# Minibinder design against UPF0102 protein Isova_1194

The target is Isova_1194, a UPF0102 family protein from Micrococcales.

Target sequence: MRAKDAVGRYGERVAARHLEERGWQLLDRNWRGTRGELDIVARDGDALVAVEVKTRTGDGFGHPAEAVTADKLRRLRRLTGEWLARHADAGGPRFREVRVDVVAVVLPRAGAARVEHLEGVL

Starting binder, 89 residues: EKAMSLKEIERFIRKAEKKLKKHSDNEKFKPLSRVFQSESKNFLKAWKSAKKGGASDSELKEFFAFVEDVLEAAEDARKEERKRRRRRR

Folding the sequences together gives this model.
């Protein structure tokens, strides 16, 4: 494991705890599809949510919840559909909504980690 | 019960700090070292301030997973340096 991977994995754990504290059920972590990976797949009531986690360190200037590019968003939506297809069966979970969220985790040089959650990005 | 004591938590943190210090000259470790120092301080502060005296099982598991990742990253860096020296021969 590289040092930067350890930081990223920690950021993903912070994000996962944030979602669990909100009452979400985590369905998968680091799920590999045909053309990429979903960081977190979760249930929020009747919604299936693919959560993209962005981890930043230090006190750098910038927005904590940076926009996901249109290409990345399209890929995440395709992967989410792939996840649903692979988990569809007679007893599988049912969802009334499918969305993509971004959770930005900012790990400053001092002070508490900050979590910003942007629901339903386009 | 099975809750870890403050002494055990602090010992685990010191073990990881010692390993990180061995990589203090490696620029790739600077972000990890800063994050670990800050987050271990935040964790201990939260642990000491909880009225029940500790963290939830989930919070404890997450922090120990981070400590384990730090130890693994440090060991992998040591192994990679040994491989590079062997390849130069």
């Amino acid at each position: 494991m590289r040092a930067k991977d350890a930081v990223g994995r920690y950021g993903e754990r912070v994000a996962a705890r944030h979602l669990e504290e909100r009452g979400w059920q985590l369905l998968d972590r680091n799920w590999r599809g045909t053309r990429g990976e979903l960081d977190i797949v979760a249930r929020d009531g009747d919604a299936l949510v693919a959560v993209e986690v962005k981890t930043r360190t230090g006190d750098g200037f910038g927005h904590p919840a940076e926009a996901v590019t249109a290409d990345k968003l399209r890929r995440l939506r395709r992967l989410t559909g792939e996840w649903l297809a692979r988990h569809a069966d007679a007893g599988g979970p049912r969802f009334r909504e499918v969305r993509v969220d971004v959770v930005a985790v900012v790990l400053p040089r001092a002070g508490a980690a900050r979590v910003e959650h942007l629901e339903g990005v386009l | 019960e099975k809750a870890m004591s403050l002494k055990e938590i602090e010992r685990f943190i010191r073990k990881a700090e010692k390993k990180l210090k061995k990589h203090s000259d490696n620029e790739k470790f600077k972000p990890l070292s800063r994050v670990f120092q800050s987050e271990s301080k935040n964790f201990l502060k939260a642990w000491k301030s909880a009225k029940k005296g500790g963290a939830s099982d989930s919070e404890l598991k997450e922090f120990f997973a981070f400590v384990e990742d730090v130890l693994e990253a440090a060991e992998d860096a040591r192994k990679e340096e040994r491989k590079r020296r062997r390849r130069r021969r």

The site comprises the target's N-terminal M1 and R2, a helix face running from A3 to R17, strand residues T57 and L107, and the loop from P108 to A113. The binder meets it with helices 2 and 3. Nothing here was assayed: all structures and effects on binding are model predictions. Each mutant is built on the best design so far, called the reference, and compared with it.

## 1. N42S/D76L

Binder N42 and D76 hydrogen-bond to the target backbone at G111 and M1, respectively. As a variant of the reference, N42S/D76L is predicted to be a weaker binder.

S42 only grazes the target loop, while L76 rests against target M1 and R2. Binder E80 gains a salt bridge to target R2, but binder D69 loses its bridge to target R9. The lost polar contacts may outweigh the gains, though neither change is isolated.

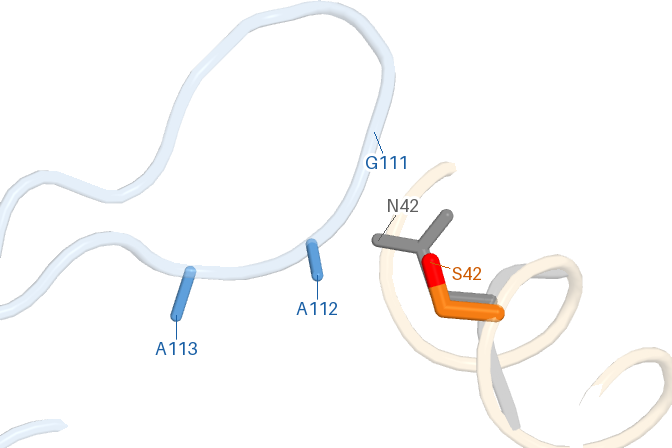
N42S near target G111, A112 and A113, with the old side chain gray, the new one orange and target residues blue. In every panel, a dashed line is a polar contact in that particular model; some don't hold up in repeat predictions, and the text doesn't count them.

## 2. E59I/E72D

Binder E59 forms a salt bridge with target R17, and binder E72 lies against target M1. Applied to the reference, E59I/E72D yields about the same predicted binding.

I59 makes no lasting contact. D72 hydrogen-bonds to the backbone of target M1, which binder A73 now also touches. The bridge from position 59 is either dispensable or offset by these additions.

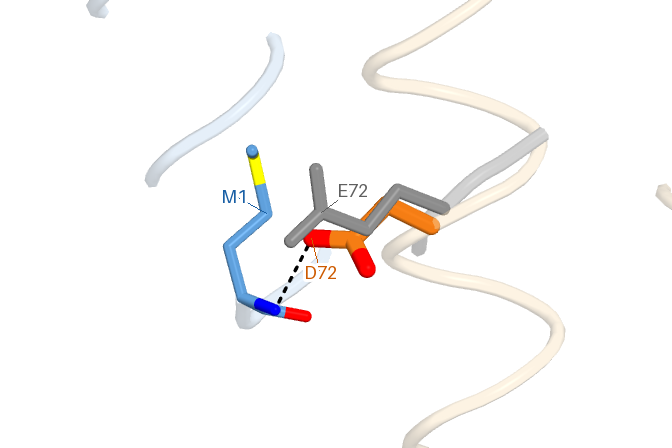
E72D beside target M1.

## 3. E62D

Binder E62 lies against target R17 and forms a salt bridge with it. With E62D introduced, predicted affinity rises, and this mutant becomes the reference.

D62 keeps the bridge and now packs against target R13. Aspartate is one methylene shorter than glutamate, so it may fit better between these arginines while offering the same charge.

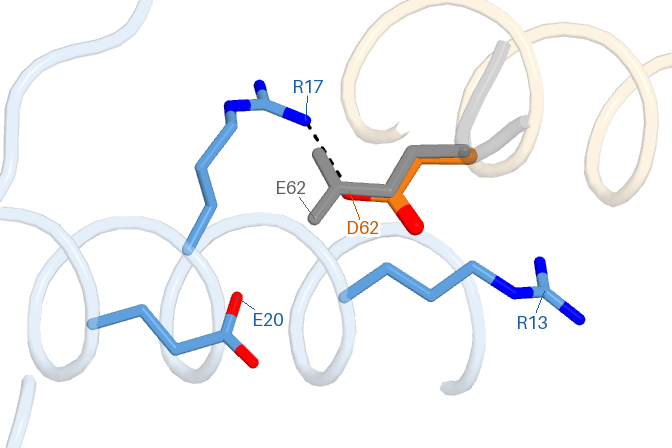
E62D with target R13, R17 and E20.

## 4. R34E/E39Q

Binder R34 sits near the like charge of target R109. Binder E39 packs against target Y10 and hydrogen-bonds to it. The computed effect of R34E/E39Q on binding is favorable, and both changes are carried forward.

E34 hardly reaches target R109, so any benefit there probably comes from removing repulsion. Q39 keeps both Y10 contacts and adds a hydrogen bond to the backbone of target G111, against which binder N42 now packs. Unlike a carboxylate, an amide can donate to backbone carbonyls. Either change could account for the gain.

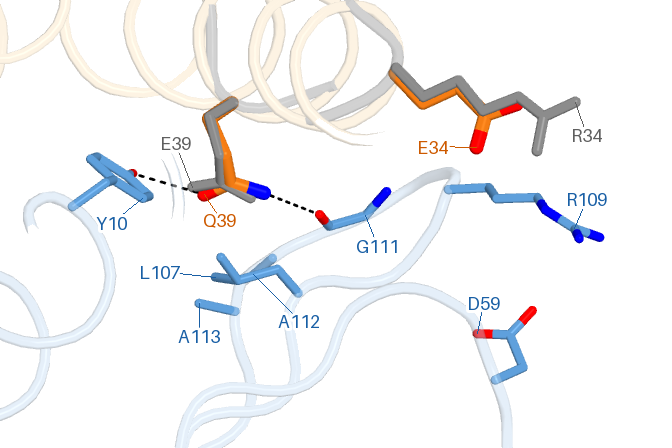
R34E and E39Q with target Y10, L107, R109 and G111 to A113.

## 5. D62I/A73H

Binder D62 contacts target R13 and pairs with R17, while binder A73 only brushes target M1 to A3. D62I/A73H is a predicted regression from the reference.

I62 packs against target Y10, R13 and R17 but cannot form the salt bridge. H73 covers target M1 to A3, with backbone hydrogen bonds to M1 and A3. Binder V35 gains target V7, but binder F29, L32 and E59 lose target A3, A6 and R17, respectively. The missing charge or a shift caused by the histidine could be responsible.

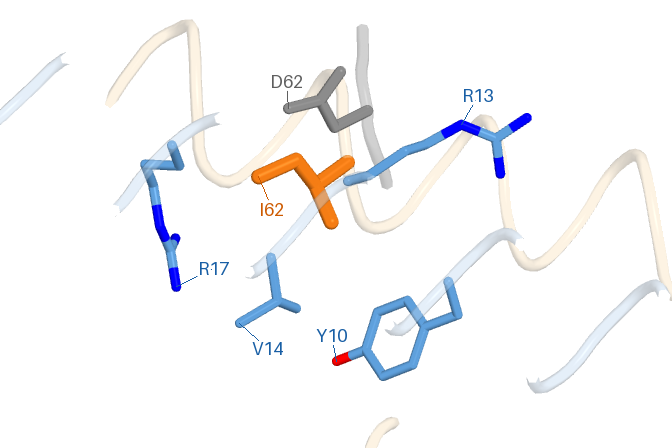
D62I among target Y10, R13, V14 and R17.

## 6. E34T/S38G

Binder E34 is at the edge of contact with target R109. Binder S38 touches that arginine and hydrogen-bonds to the backbone of target P108. E34T/S38G is predicted to bind about as well as the reference.

T34 packs against target R109, G38 loses the hydrogen bond, and binder D69 stops packing against target R9. Apparently neither an acid at 34 nor the serine hydroxyl is essential.

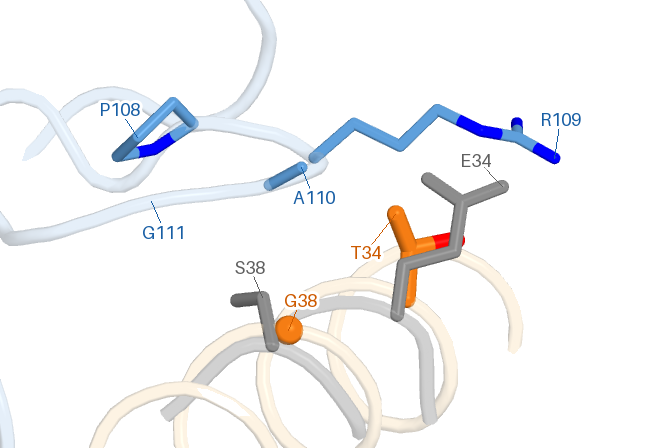
E34T and S38G beside the target loop from P108 to G111.

## 7. F66L/D69Y/A73L

Binder F66 packs against target Y10. Binder D69 touches target M1, A6 and R9 and forms salt bridges with R9 and R13, while binder A73 skims the target's N-terminus. F66L/D69Y/A73L yields a far looser predicted binder.

No reliable bound arrangement emerges, so there are no new contacts to interpret. The mutant removes an aromatic ring and a charge while adding bulk, and any of these could matter.

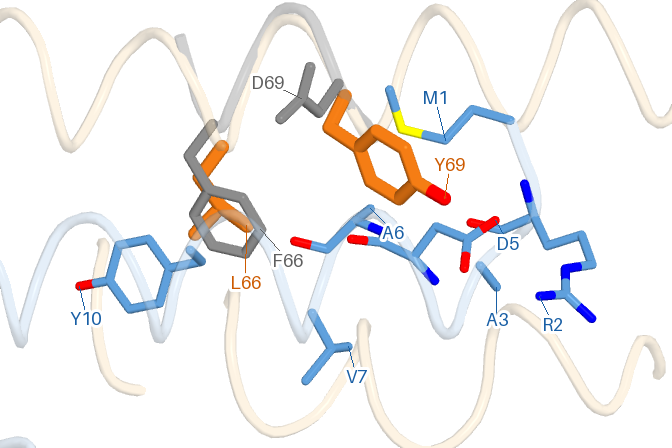
F66L and D69Y, overlaid on the reference pose, near target M1, A6, V7 and Y10.

## 8. K28L/V35S

Binder K28 scarcely meets target A3, and binder V35 packs against target T57 and L107. With K28L/V35S introduced, predicted affinity holds roughly steady.

L28 remains peripheral. S35 keeps target L107, and binder P31 takes over the contact with target T57. That handover may explain why a smaller residue is tolerated at 35.

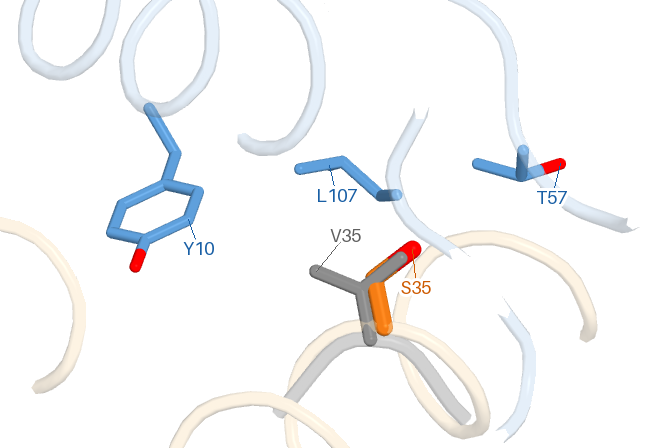
V35S with target Y10, T57 and L107.

## 9. E72Q

Binder E72 rests against target M1. The computed effect of E72Q on binding is about neutral.

Q72 retains only a glancing contact with the methionine, suggesting that neither the charge nor this packing contributes much.

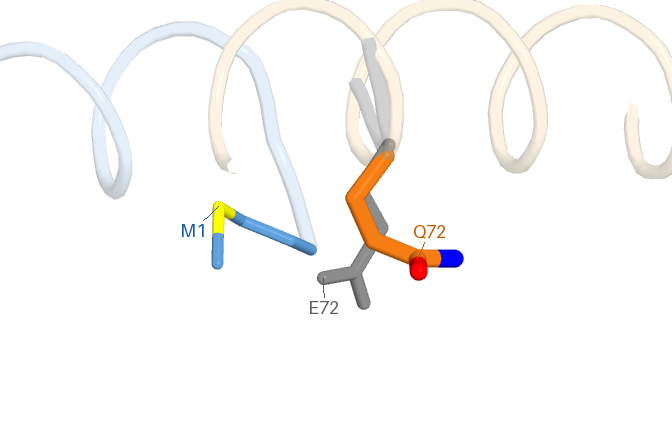
E72Q beside target M1.

## 10. S38A

Binder S38 hydrogen-bonds to the backbone of target P108 and touches R109. S38A shows essentially no predicted difference from the reference.

A38 packs against target A110, and binder E34 settles against target R109. As in mutant 6, the hydroxyl seems expendable.

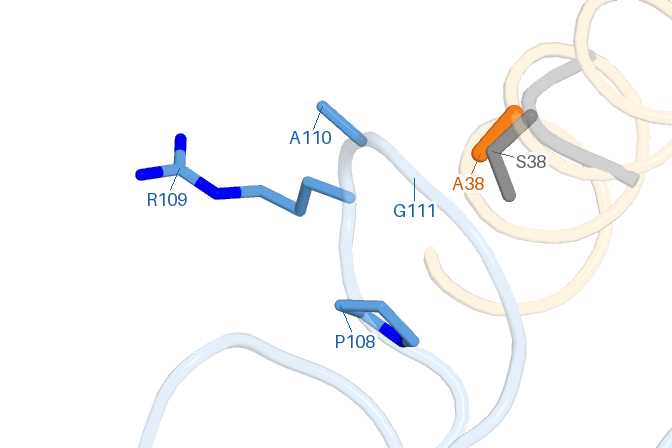
S38A beside target P108 to G111.

## 11. Q39L/D62Q/F66I

Binder Q39 hydrogen-bonds to target Y10 and the G111 backbone. Binder D62 pairs with target R17, and binder F66 lies against target Y10. Q39L/D62Q/F66I is predicted to be a much weaker binder than the reference.

The model cannot place this mutant with confidence. Replacing both partners of target Y10 and removing a salt bridge plausibly strips out too much at once.

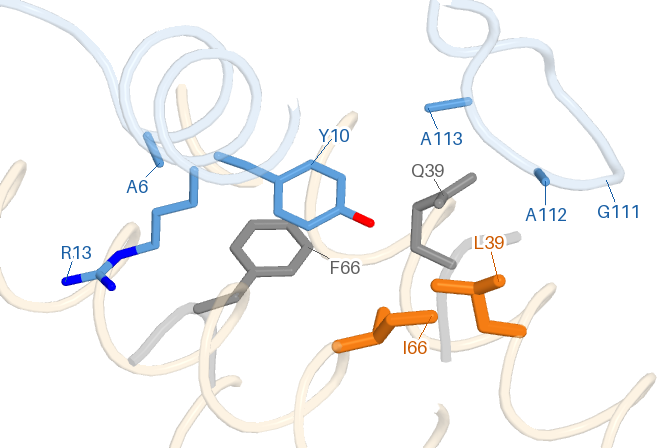
Q39L and F66I with target A6, Y10, R13 and G111 to A113.

## 12. P31T/E59W/D69Y

Binder P31 lies just within reach of target V7 and T57. Binder E59 touches target R17, and binder D69 bridges target R9 and R13. P31T/E59W/D69Y yields predicted binding comparable to the reference.

T31 packs against target T57 and W59 against target R17. Y69 covers target M1, A6, R9 and R13 and hydrogen-bonds to R13. Binder D62 gains a salt bridge to that arginine, while binder Q39 loses its hydrogen bond to target Y10. The new contacts may compensate for the lost charge, and D69Y alone is unlikely to explain mutant 7.

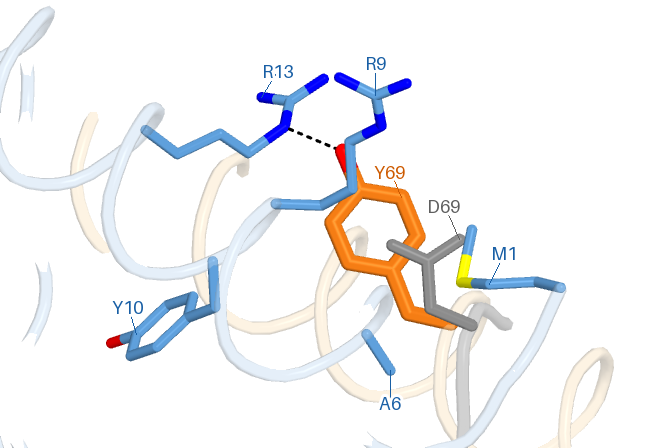
D69Y among target M1, A6, R9, Y10 and R13.

## 13. S38D/S56A/A73I

Binder S38 contacts target P108 and R109, binder S56 lies in a loop with no stable target contact, and binder A73 grazes target M1 to A3. With S38D/S56A/A73I introduced, predicted affinity stays about level.

D38 touches target R109, A56 stays clear, and I73 packs against target M1 to A3. Binder Q39 and N42 gain hydrogen bonds to the target P108 backbone, and binder V35 reaches target V7. Binder F29 loses target A3, and binder L32 loses target A6 and V7. As with histidine, bulk at 73 seems to trade one set of contacts for another.

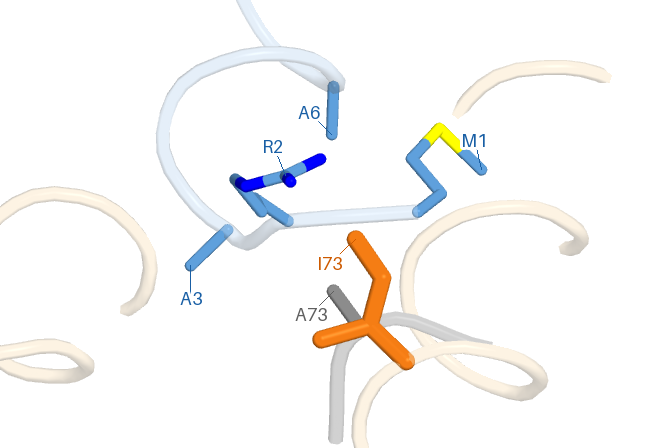
A73I against target M1, R2, A3 and A6.

## 14. N42H/F66L/A73G

Binder N42 packs and hydrogen-bonds at target G111, binder F66 contacts target Y10, and binder A73 sits near target M1 to A3. The computed effect of N42H/F66L/A73G is strongly unfavorable.

The binder adopts a different pose. H42 has no persistent contact, L66 meets target R77 and V98, and G73 brushes target R78, G81 and E82. Loss of F66, shared with mutants 7 and 11, is the leading suspect, though it is never tested alone.

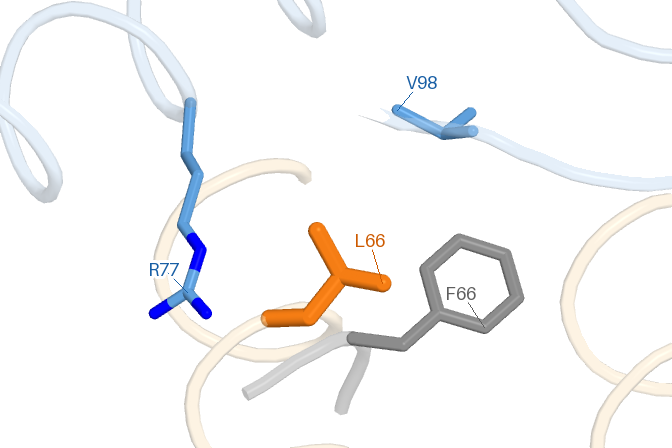
F66L near target R77 and V98, with the reference binder overlaid on the mutant's pose.

## 15. V35A/N42A/E72Q

Binder V35 touches target T57 and L107, binder N42 hydrogen-bonds to the target G111 backbone, and binder E72 touches target M1. V35A/N42A/E72Q is a predicted improvement and becomes the reference.

A35 keeps target L107, A42 packs against target A112, and Q72 grazes target M1. Binder P31 picks up target T57, while binder Q39 adds packing with target L107 and a hydrogen bond to the A113 backbone. Since E72Q alone is neutral, the alanines probably help, perhaps by letting helix 2 sit closer. The N42 hydrogen bond, also lost in mutant 1, appears replaceable.

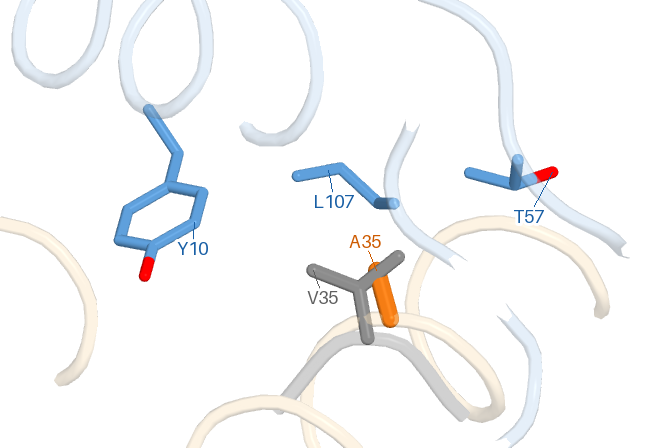
V35A with target Y10, T57 and L107.

## 16. L32R/Q39F

Binder L32 packs against target A3, A6 and V7. Binder Q39 touches target Y10, L107 and A113 and hydrogen-bonds to Y10 and the G111 and A113 backbones. L32R/Q39F is predicted to bind far more weakly than the reference.

No dependable pose is found. Arginine puts a charge on a nonpolar patch, and phenylalanine cannot make the glutamine's hydrogen bonds. Either could be enough.

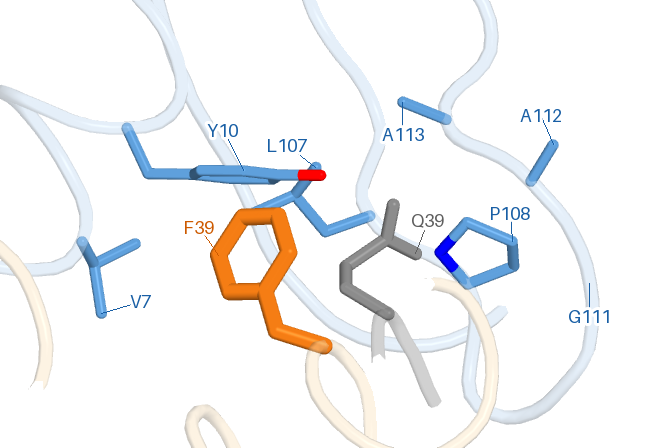
Q39F, overlaid on the reference pose, near target Y10, L107 and G111 to A113.

## The resulting design

Mutant 15 is the best overall, carrying R34E/V35A/E39Q/N42A/E62D/E72Q. Its predicted binding is far better than that of the starting binder, and its interface is modelled with confidence.

Final sequence: EKAMSLKEIERFIRKAEKKLKKHSDNEKFKPLSEAFQSQSKAFLKAWKSAKKGGASDSELKDFFAFVEDVLQAAEDARKEERKRRRRRR

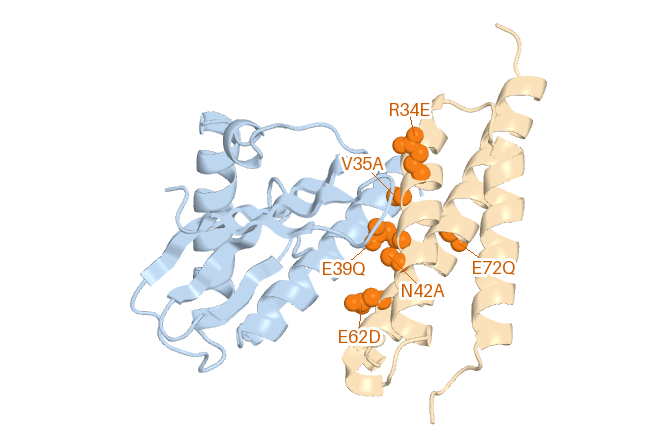
The final complex, with the target pale blue, the binder pale orange and side chains that differ from the start as orange spheres.

## What the target wants

The predictions favor surrounding target Y10 with an aromatic residue at binder position 66 and a glutamine at 39, which also reaches the backbone of the target loop. They favor nonpolar L32 on the target's A3, A6 and V7 patch, and small residues at 35 and 42. Against the target's arginines, aspartate beats glutamate at 62, while 69 accepts aspartate or, alongside other changes, tyrosine. Binder D76 is best left hydrogen-bonded to target M1. Binder positions 38, 59 and 72 are permissive.

The predictions argue against a positive charge at binder position 34, facing target R109, and show no gain from bulk at 73. Every mutant that replaces F66, L32 or Q39 of the binder with the residues tried here loses the modelled pose, although each also carries other changes.